# A minibinder against the exodeoxyribonuclease VII small subunit

A phenylalanine midway along the chain stands out among the leucines and isoleucines of this largely helical site. It belongs to the target, the small subunit of exodeoxyribonuclease VII from Williamsoniiplasma.

Target sequence: MNQEKTYNQLIEEIMGGLNKLSNSEINMDEAIALFEGNLQKINAAKKALEDYKGKVVKVLADNKIAEFEV

Starting binder, a 91-residue design with three helices: SLEELVELFKFAQGEEESLIDQALRVIRQNKEVIEDFVDSQEDLSEEEKEELKRDFDEIIEAYEADIDAEEGGSEYDEEFEELLEELEEEN

The predicted pose of the binder on its target:
Amino acid sequence: MNQEKTYNQLIEEIMGGLNKLSNSEINMDEAIALFEGNLQKINAAKKALEDYKGKVVKVLADNKIAEFEV
Amino acid sequence: SLEELVELFKFAQGEEESLIDQALRVIRQNKEVIEDFVDSQEDLSEEEKEELKRDFDEIIEAYEADIDAEEGGSEYDEEFEELLEELEEEN
Repeated sequence: MNQEKTYNQLIEEIMGGLNKLSNSEINMDEAIALFEGNLQKINAAKKALEDYKGKVVKVLADNKIAEFEV
Repeated sequence: SLEELVELFKFAQGEEESLIDQALRVIRQNKEVIEDFVDSQEDLSEEEKEELKRDFDEIIEAYEADIDAEEGGSEYDEEFEELLEELEEEN
């Protein structure tokens, strides 16, 4: 139940990072950090979705096995 | 319920497909924003600007390759389809 609010939160942080990159007041070091941070968050969001899919498949498989035992 | 689990998996599949499209778009927008930022730096020579852009291009290409390598779906997608077919055949 306590899964990380990873997908929606990560998407919001990615869009926020793009907004900050458009701000001409940031320096080059900050721009690079936001760029790399956004790419890392995209990878984390994908992993969160794959972890979720794995948990659902496991529950489906467990229920299938329980229904099949006779 | 079993139907709710099937719907949850299908929802996650759709979200993952949408995430890949968004990831590619974000990567391209990040590149464009950073290149515009680099071009706006009057302290950098044109050679320094092109070198930085090339370095960022290499980083971006590495991330795109990672995303493309995982694009073909997961092992869970195949397992889900097999489970779904078995459920439909039993009824």

Nothing here was measured in a laboratory; all structures and binding outcomes are computed. Each design is made from the current lead, the best design so far, and compared with it. Substitutions always refer to the binder.

## Helices 2 and 3

What does Y63E do in helix 2, given that the starting design has no reliable pose from which to read contacts?

It is predicted to be neutral and is not kept. The binder's placement stays uncertain, so contacts offer no explanation.

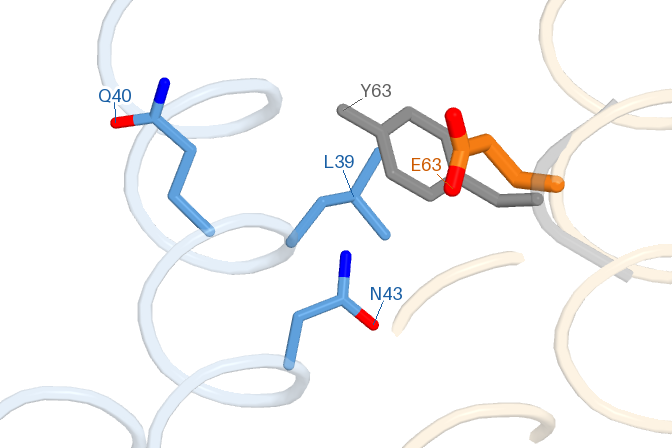
Y63E near target Leu39, Gln40 and Asn43, with the old side chain gray, the new one orange and target residues blue. In every panel, a dashed line is a polar contact in that particular model; some don't hold up in repeat predictions, and the text doesn't count them.

How does Y76W fare, enlarging a helix 3 ring whose partners are equally unknown?

It scores level with the start, and tyrosine stays. The larger ring does not settle the pose.

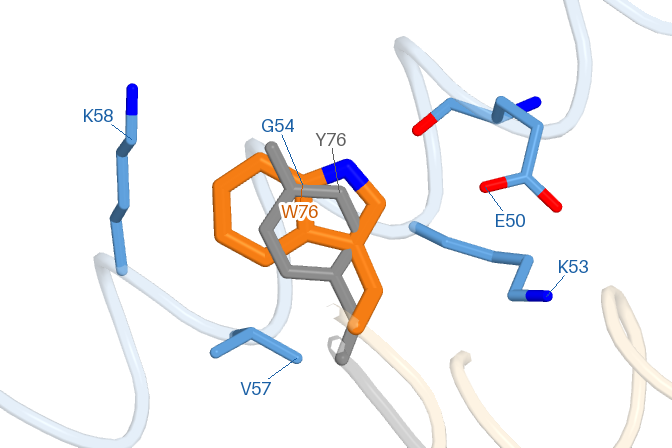
Y76W with target Glu50, Lys53, Val57 and Lys58.

Does L83F, replacing a helix 3 leucine with no assignable contacts, make a difference?

Computed binding is essentially unchanged and the docking remains unresolved. The start is still the current lead.

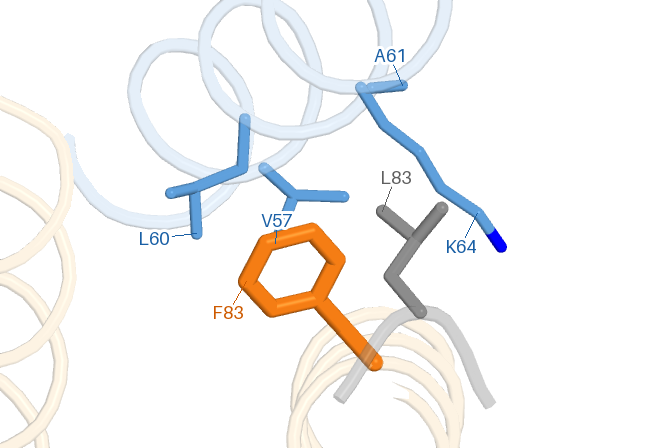
L83F beside target Val57, Leu60, Ala61 and Lys64.

## The central faces of helices 1 and 2

What follows from A23L, at a helix 1 alanine whose position against the target is undefined?

The design is expected to be a stronger binder and becomes the current lead. A pose emerges with binder Leu23 against target Lys46. Leucine probably reaches nonpolar surface, such as the lysine's hydrocarbon stem, that alanine cannot.

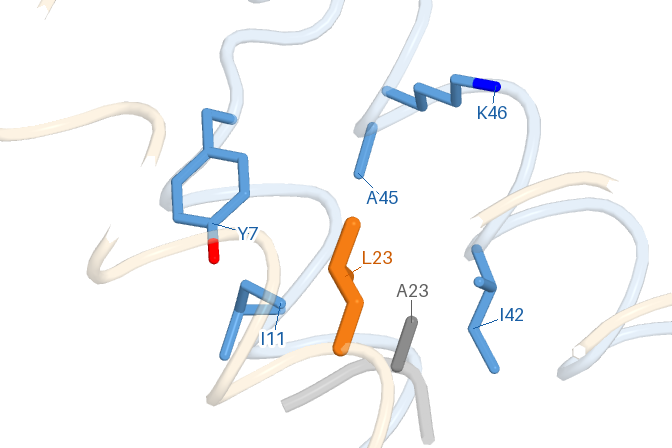
A23L among target Tyr7, Ile11, Ile42, Ala45 and Lys46.

Binder Val33 rests on target Leu21, and binder Glu70 grazes target Lys46. What happens with V33I and E70I together?

Computed binding goes up, and both are carried forward. Ile33 meets target Leu18 and Leu21, while Ile70 lies against target Lys46 and Glu50 and makes a backbone hydrogen bond to target Lys53. The pose shifts, bringing binder Leu23 onto target Ala45 and costing contacts near the binder's N-terminus. Added nonpolar contact may help, as may removing a negative charge near target Glu50, but neither substitution can be credited alone.

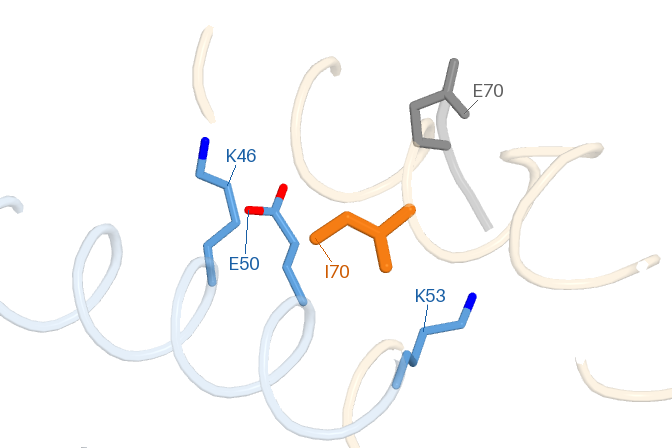
E70I with target Lys46, Glu50 and Lys53, the old binder laid onto the new pose.

Binder Ile34 and Ile60 both touch target Phe35, and Ile34 also touches target Ala31. How do I34P and I60M perform as a pair?

They underperform in silico and are dropped. Pro34 keeps target Phe35 but loses Ala31, and Met60 moves to target Leu39 and Ile42. Proline lacks the amide hydrogen that a helix uses for backbone bonding, making it a plausible cause, though methionine's departure from Phe35 could also matter.

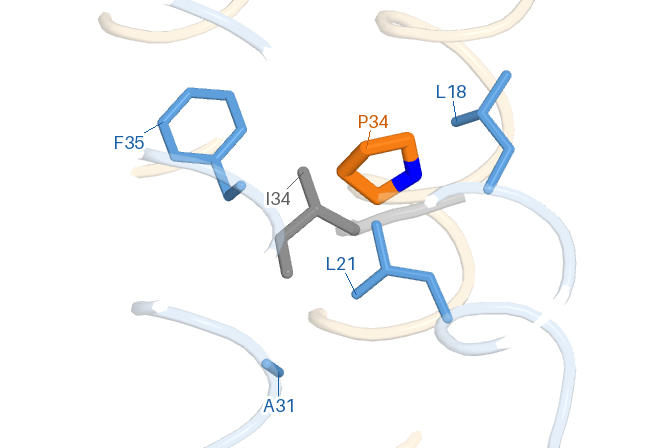
I34P facing target Leu18, Leu21, Ala31 and Phe35.

## Helix 3 and the early turns of helix 1

Binder Tyr76 now brushes target Lys53. What does Y76W do in this setting?

It is predicted to be neutral, and tyrosine is retained. Tryptophan lies against target Lys53 and Val57, but extra contact here apparently adds little.

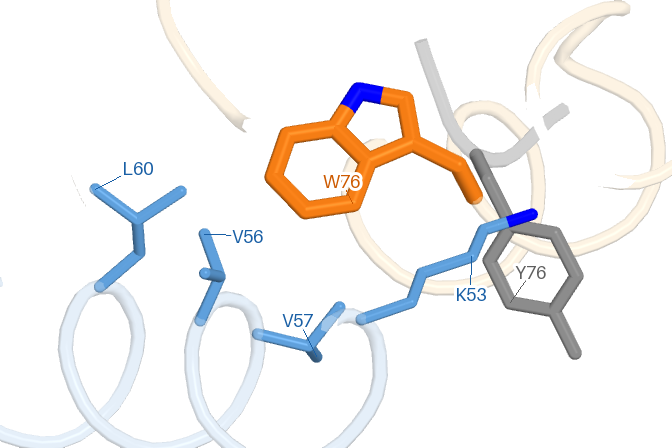
Y76W with target Lys53, Val56, Val57 and Leu60.

What is the effect of F80N, at a ring resting on target Val56 and Val57?

The design scores alongside the current lead and does not replace it. Asn80 keeps only target Val57, while helix 1 gains some contacts and loses others. The ring seems dispensable.

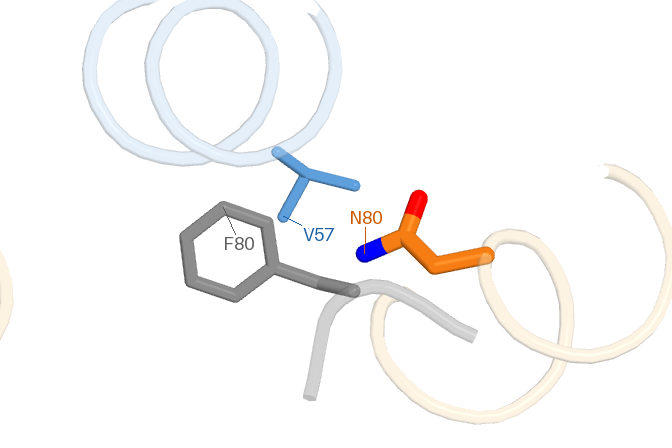
F80N beside target Val57, with the old binder superimposed on the new pose.

Binder Gln13 has no lasting contact with the target. Does adding a positive charge through Q13K matter?

Computed binding holds steady, so glutamine stays. Lys13 finds no partner either, which probably explains the result, although contacts rearrange elsewhere along helix 1.

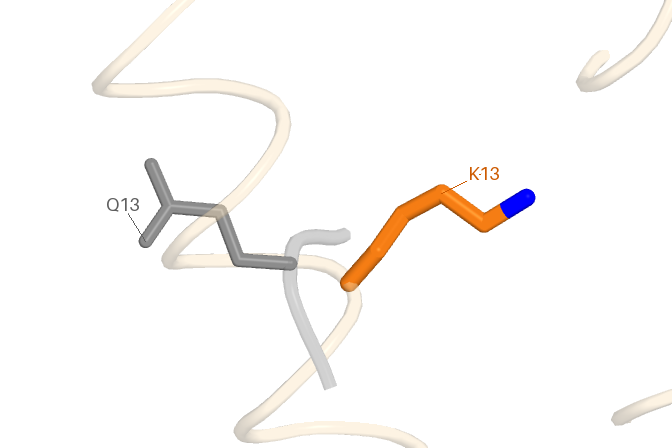
Q13K, with the old binder laid onto the new pose and no target residue near enough to draw.

## From the target's loop along helix 1

Binder Phe37 nestles against target Ile26, Asn27, Met28 and Ala31, and binder Tyr63 against target Leu39, Ile42 and Asn43. What comes of combining F37Y and Y63N?

The design is expected to be a weaker binder and is set aside. Tyr37 hydrogen-bonds to the target backbone at Ile26, Asn27 and Met28, while Asn63 only skims the residues that tyrosine covered. Lost nonpolar coverage or the cost of burying a hydroxyl may outweigh the new bonds; this design cannot separate the two.

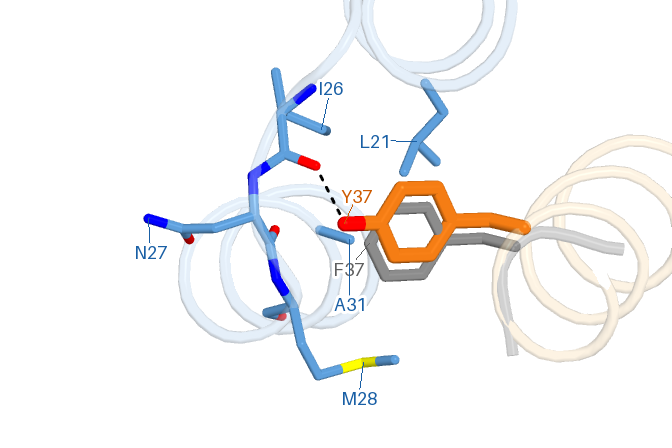
F37Y with target Leu21, Ile26, Asn27, Met28 and Ala31.

How does E3A fare, removing a charge that has no consistent target partner?

It is predicted to be neutral and is not adopted. Ala3 also stays clear of the target, as expected for a position outside the interface.

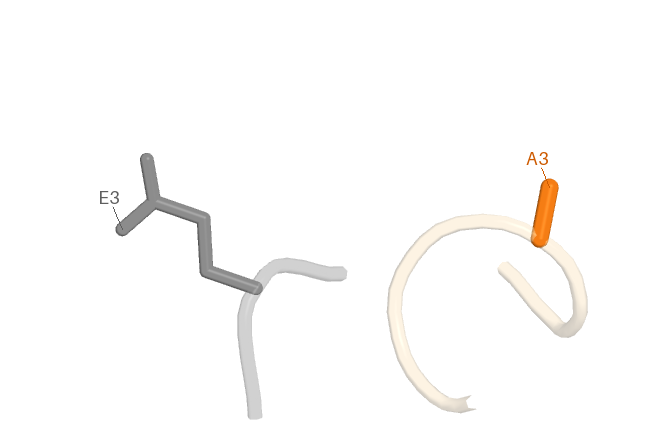
E3A, with the old binder overlaid on the new pose and no target residue in drawing range.

Binder Leu23 touches target Ala45, Lys46 and Leu49. What does L23F do to predicted binding?

Computed binding goes down, and leucine stays. Phe23 keeps those partners and adds target Tyr7, Ile11 and Ile42, but other contacts change, with binder Ile34 losing target Ala31. Since leucine scores above both alanine and phenylalanine, this spot seems to suit an intermediate size, and the ring may disturb how the helix sits.

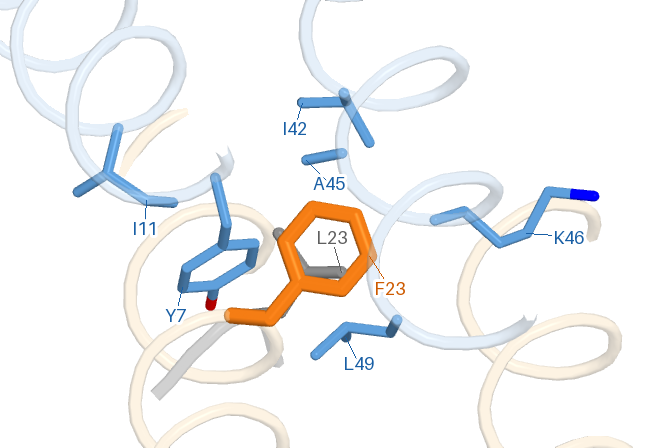
L23F among target Tyr7, Ile11, Ile42, Ala45, Lys46 and Leu49.

One turn along, binder Val26 contacts target Ile14. How does V26L compare?

It outperforms the current lead in silico and takes its place. Leu26 still contacts Ile14, so its partners alone do not explain the gain. Elsewhere, binder Gln22 reaches target Ile11 and binder Glu16 forms a salt bridge with target Lys53, while some other contacts lapse. Leucine's greater reach and stronger preference for helices may improve the fit.

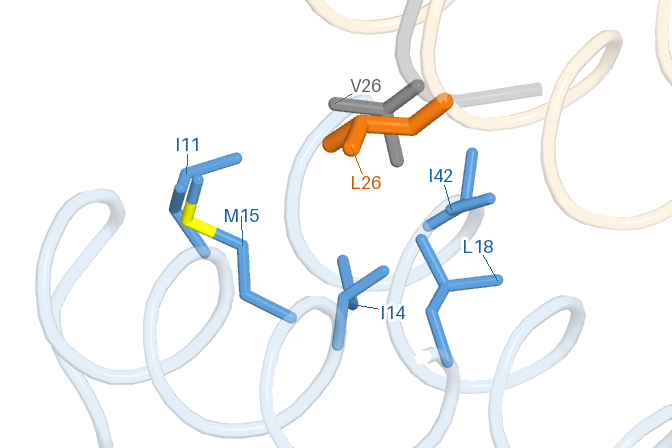
V26L near target Ile11, Ile14, Met15, Leu18 and Ile42.

## Around the edges of the interface

Binder Phe80 now leans on target Leu60. What does F80N do here?

The design scores about the same, and the current lead stands. Asn80 has no stable target contact, and helix 3 also lets go of target Lys64 and Phe68. This suggests that the far end of helix 3 contributes little.

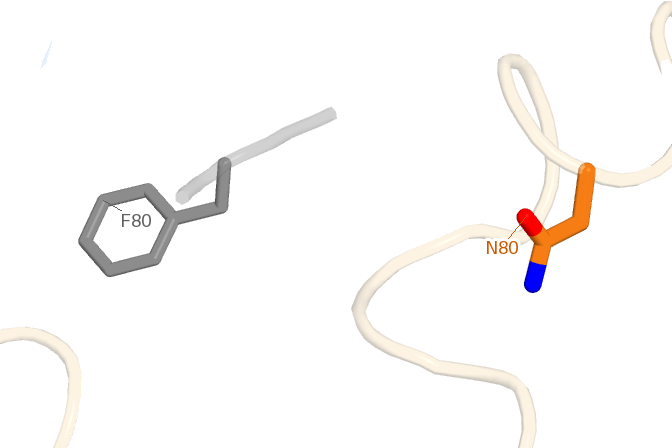
F80N, with the old binder laid onto the new pose and no target residue close enough to show.

Binder Ile33 touches target Leu18, Leu21 and Ser22. What happens when I33V restores the original residue?

The reversal is predicted to be neutral, and isoleucine is kept. Val33 holds target Leu21 and Ser22, while binder Gln29 picks up target Leu18. Isoleucine's extra carbon appears unnecessary in this background, which hints that E70I mattered more in the earlier pair.

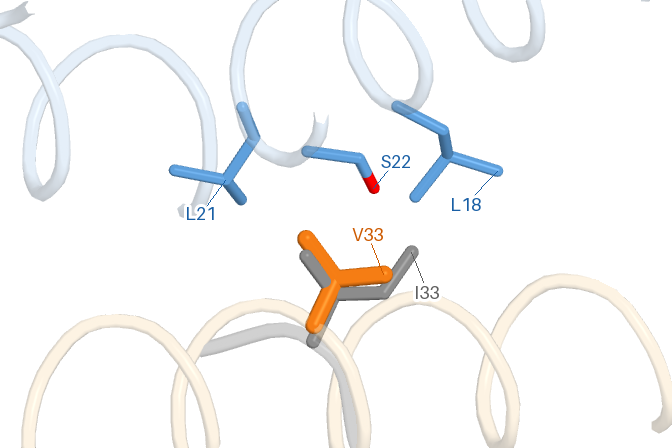
I33V against target Leu18, Leu21 and Ser22.

What is the result of I70H, at an isoleucine lying against target Lys46 and Glu50?

Computed binding hardly moves, so isoleucine remains. His70 loses Lys46 but touches and hydrogen-bonds to target Glu50. The polar bond may offset the lost packing, so the position need not be strictly hydrophobic.

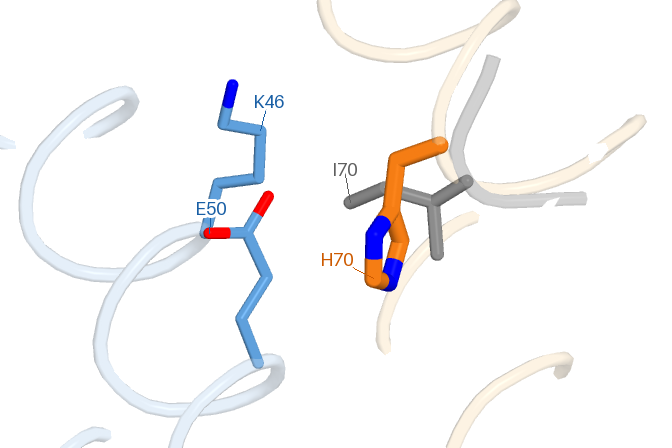
I70H with target Lys46 and Glu50.

Binder Glu16 touches target Leu49 and Lys53, forming a salt bridge with the lysine, and binder Glu90 touches target Phe68. How do E16L and E90N fare together?

The pair is predicted to be beneficial, and both are kept. Leu16 lies against target Lys53 without the salt bridge, and Asn90 has no persistent partner. Among other shifts, binder Leu23 trades target Lys46 for Leu49, and binder Leu26 gains target Ile11. Better nonpolar packing may outweigh the lost ion pair, but neither substitution is tested alone.

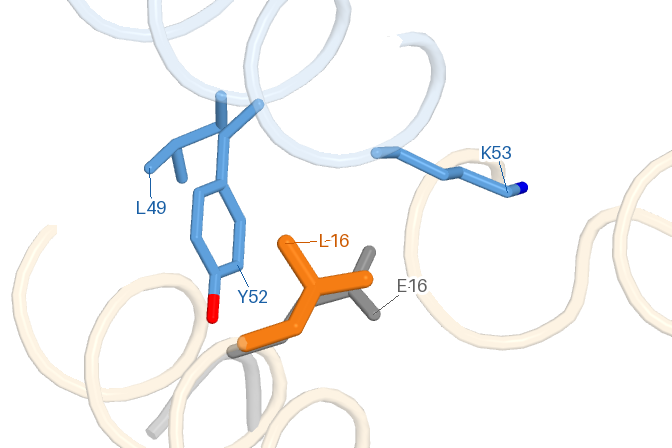
E16L beside target Leu49, Tyr52 and Lys53.

## The whole interface

The best design overall carries E16L, A23L, V26L, V33I, E70I and E90N. It scores far above the start, and its interface is predicted with confidence.

Final sequence: SLEELVELFKFAQGELESLIDQLLRLIRQNKEIIEDFVDSQEDLSEEEKEELKRDFDEIIEAYEADIDAIEGGSEYDEEFEELLEELEENN

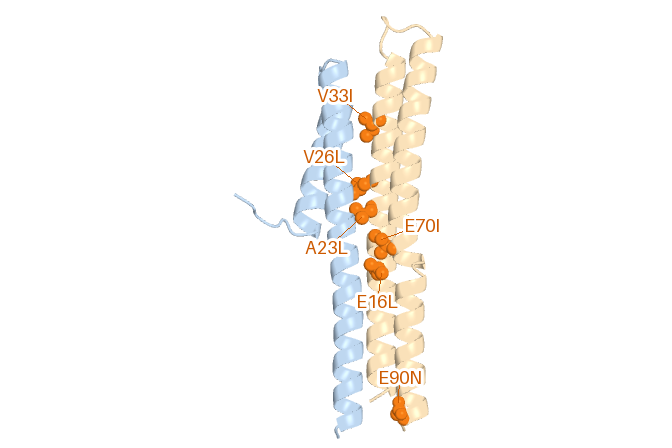
The final complex, with the target pale blue, the binder pale orange and side chains that differ from the start as orange spheres.

The predictions favor a long nonpolar stripe on binder helix 1. The clearest evidence is for leucine at 23, against target Tyr7, Ala45 and Leu49, and leucine at 26, against target Ile11 and Ile14. Leucine at 16 is supported only as part of a pair, and either valine or isoleucine serves at 33.

In the model, target Phe35 is surrounded by binder Asn30, Ile34, Phe56 and Ile60. Binder Phe37 covers the target's loop, and binder Tyr63 meets target Leu39. Untested polar contacts accompany this packing, including binder Gln22 to target Tyr7, binder Asn30 to target Asn38 and binder Asp66 to target Lys46. Binder position 70 accepts isoleucine or histidine, while the substitutions tried at 3, 13, 76 and 80 make little computed difference.

The predictions disfavor phenylalanine at binder position 23, despite its wider contacts. They also disfavor proline at 34 combined with methionine at 60, and tyrosine at 37 combined with asparagine at 63. Overall, they point to an unbroken helix presenting medium-sized aliphatic side chains, with the packing around target Phe35 preserved.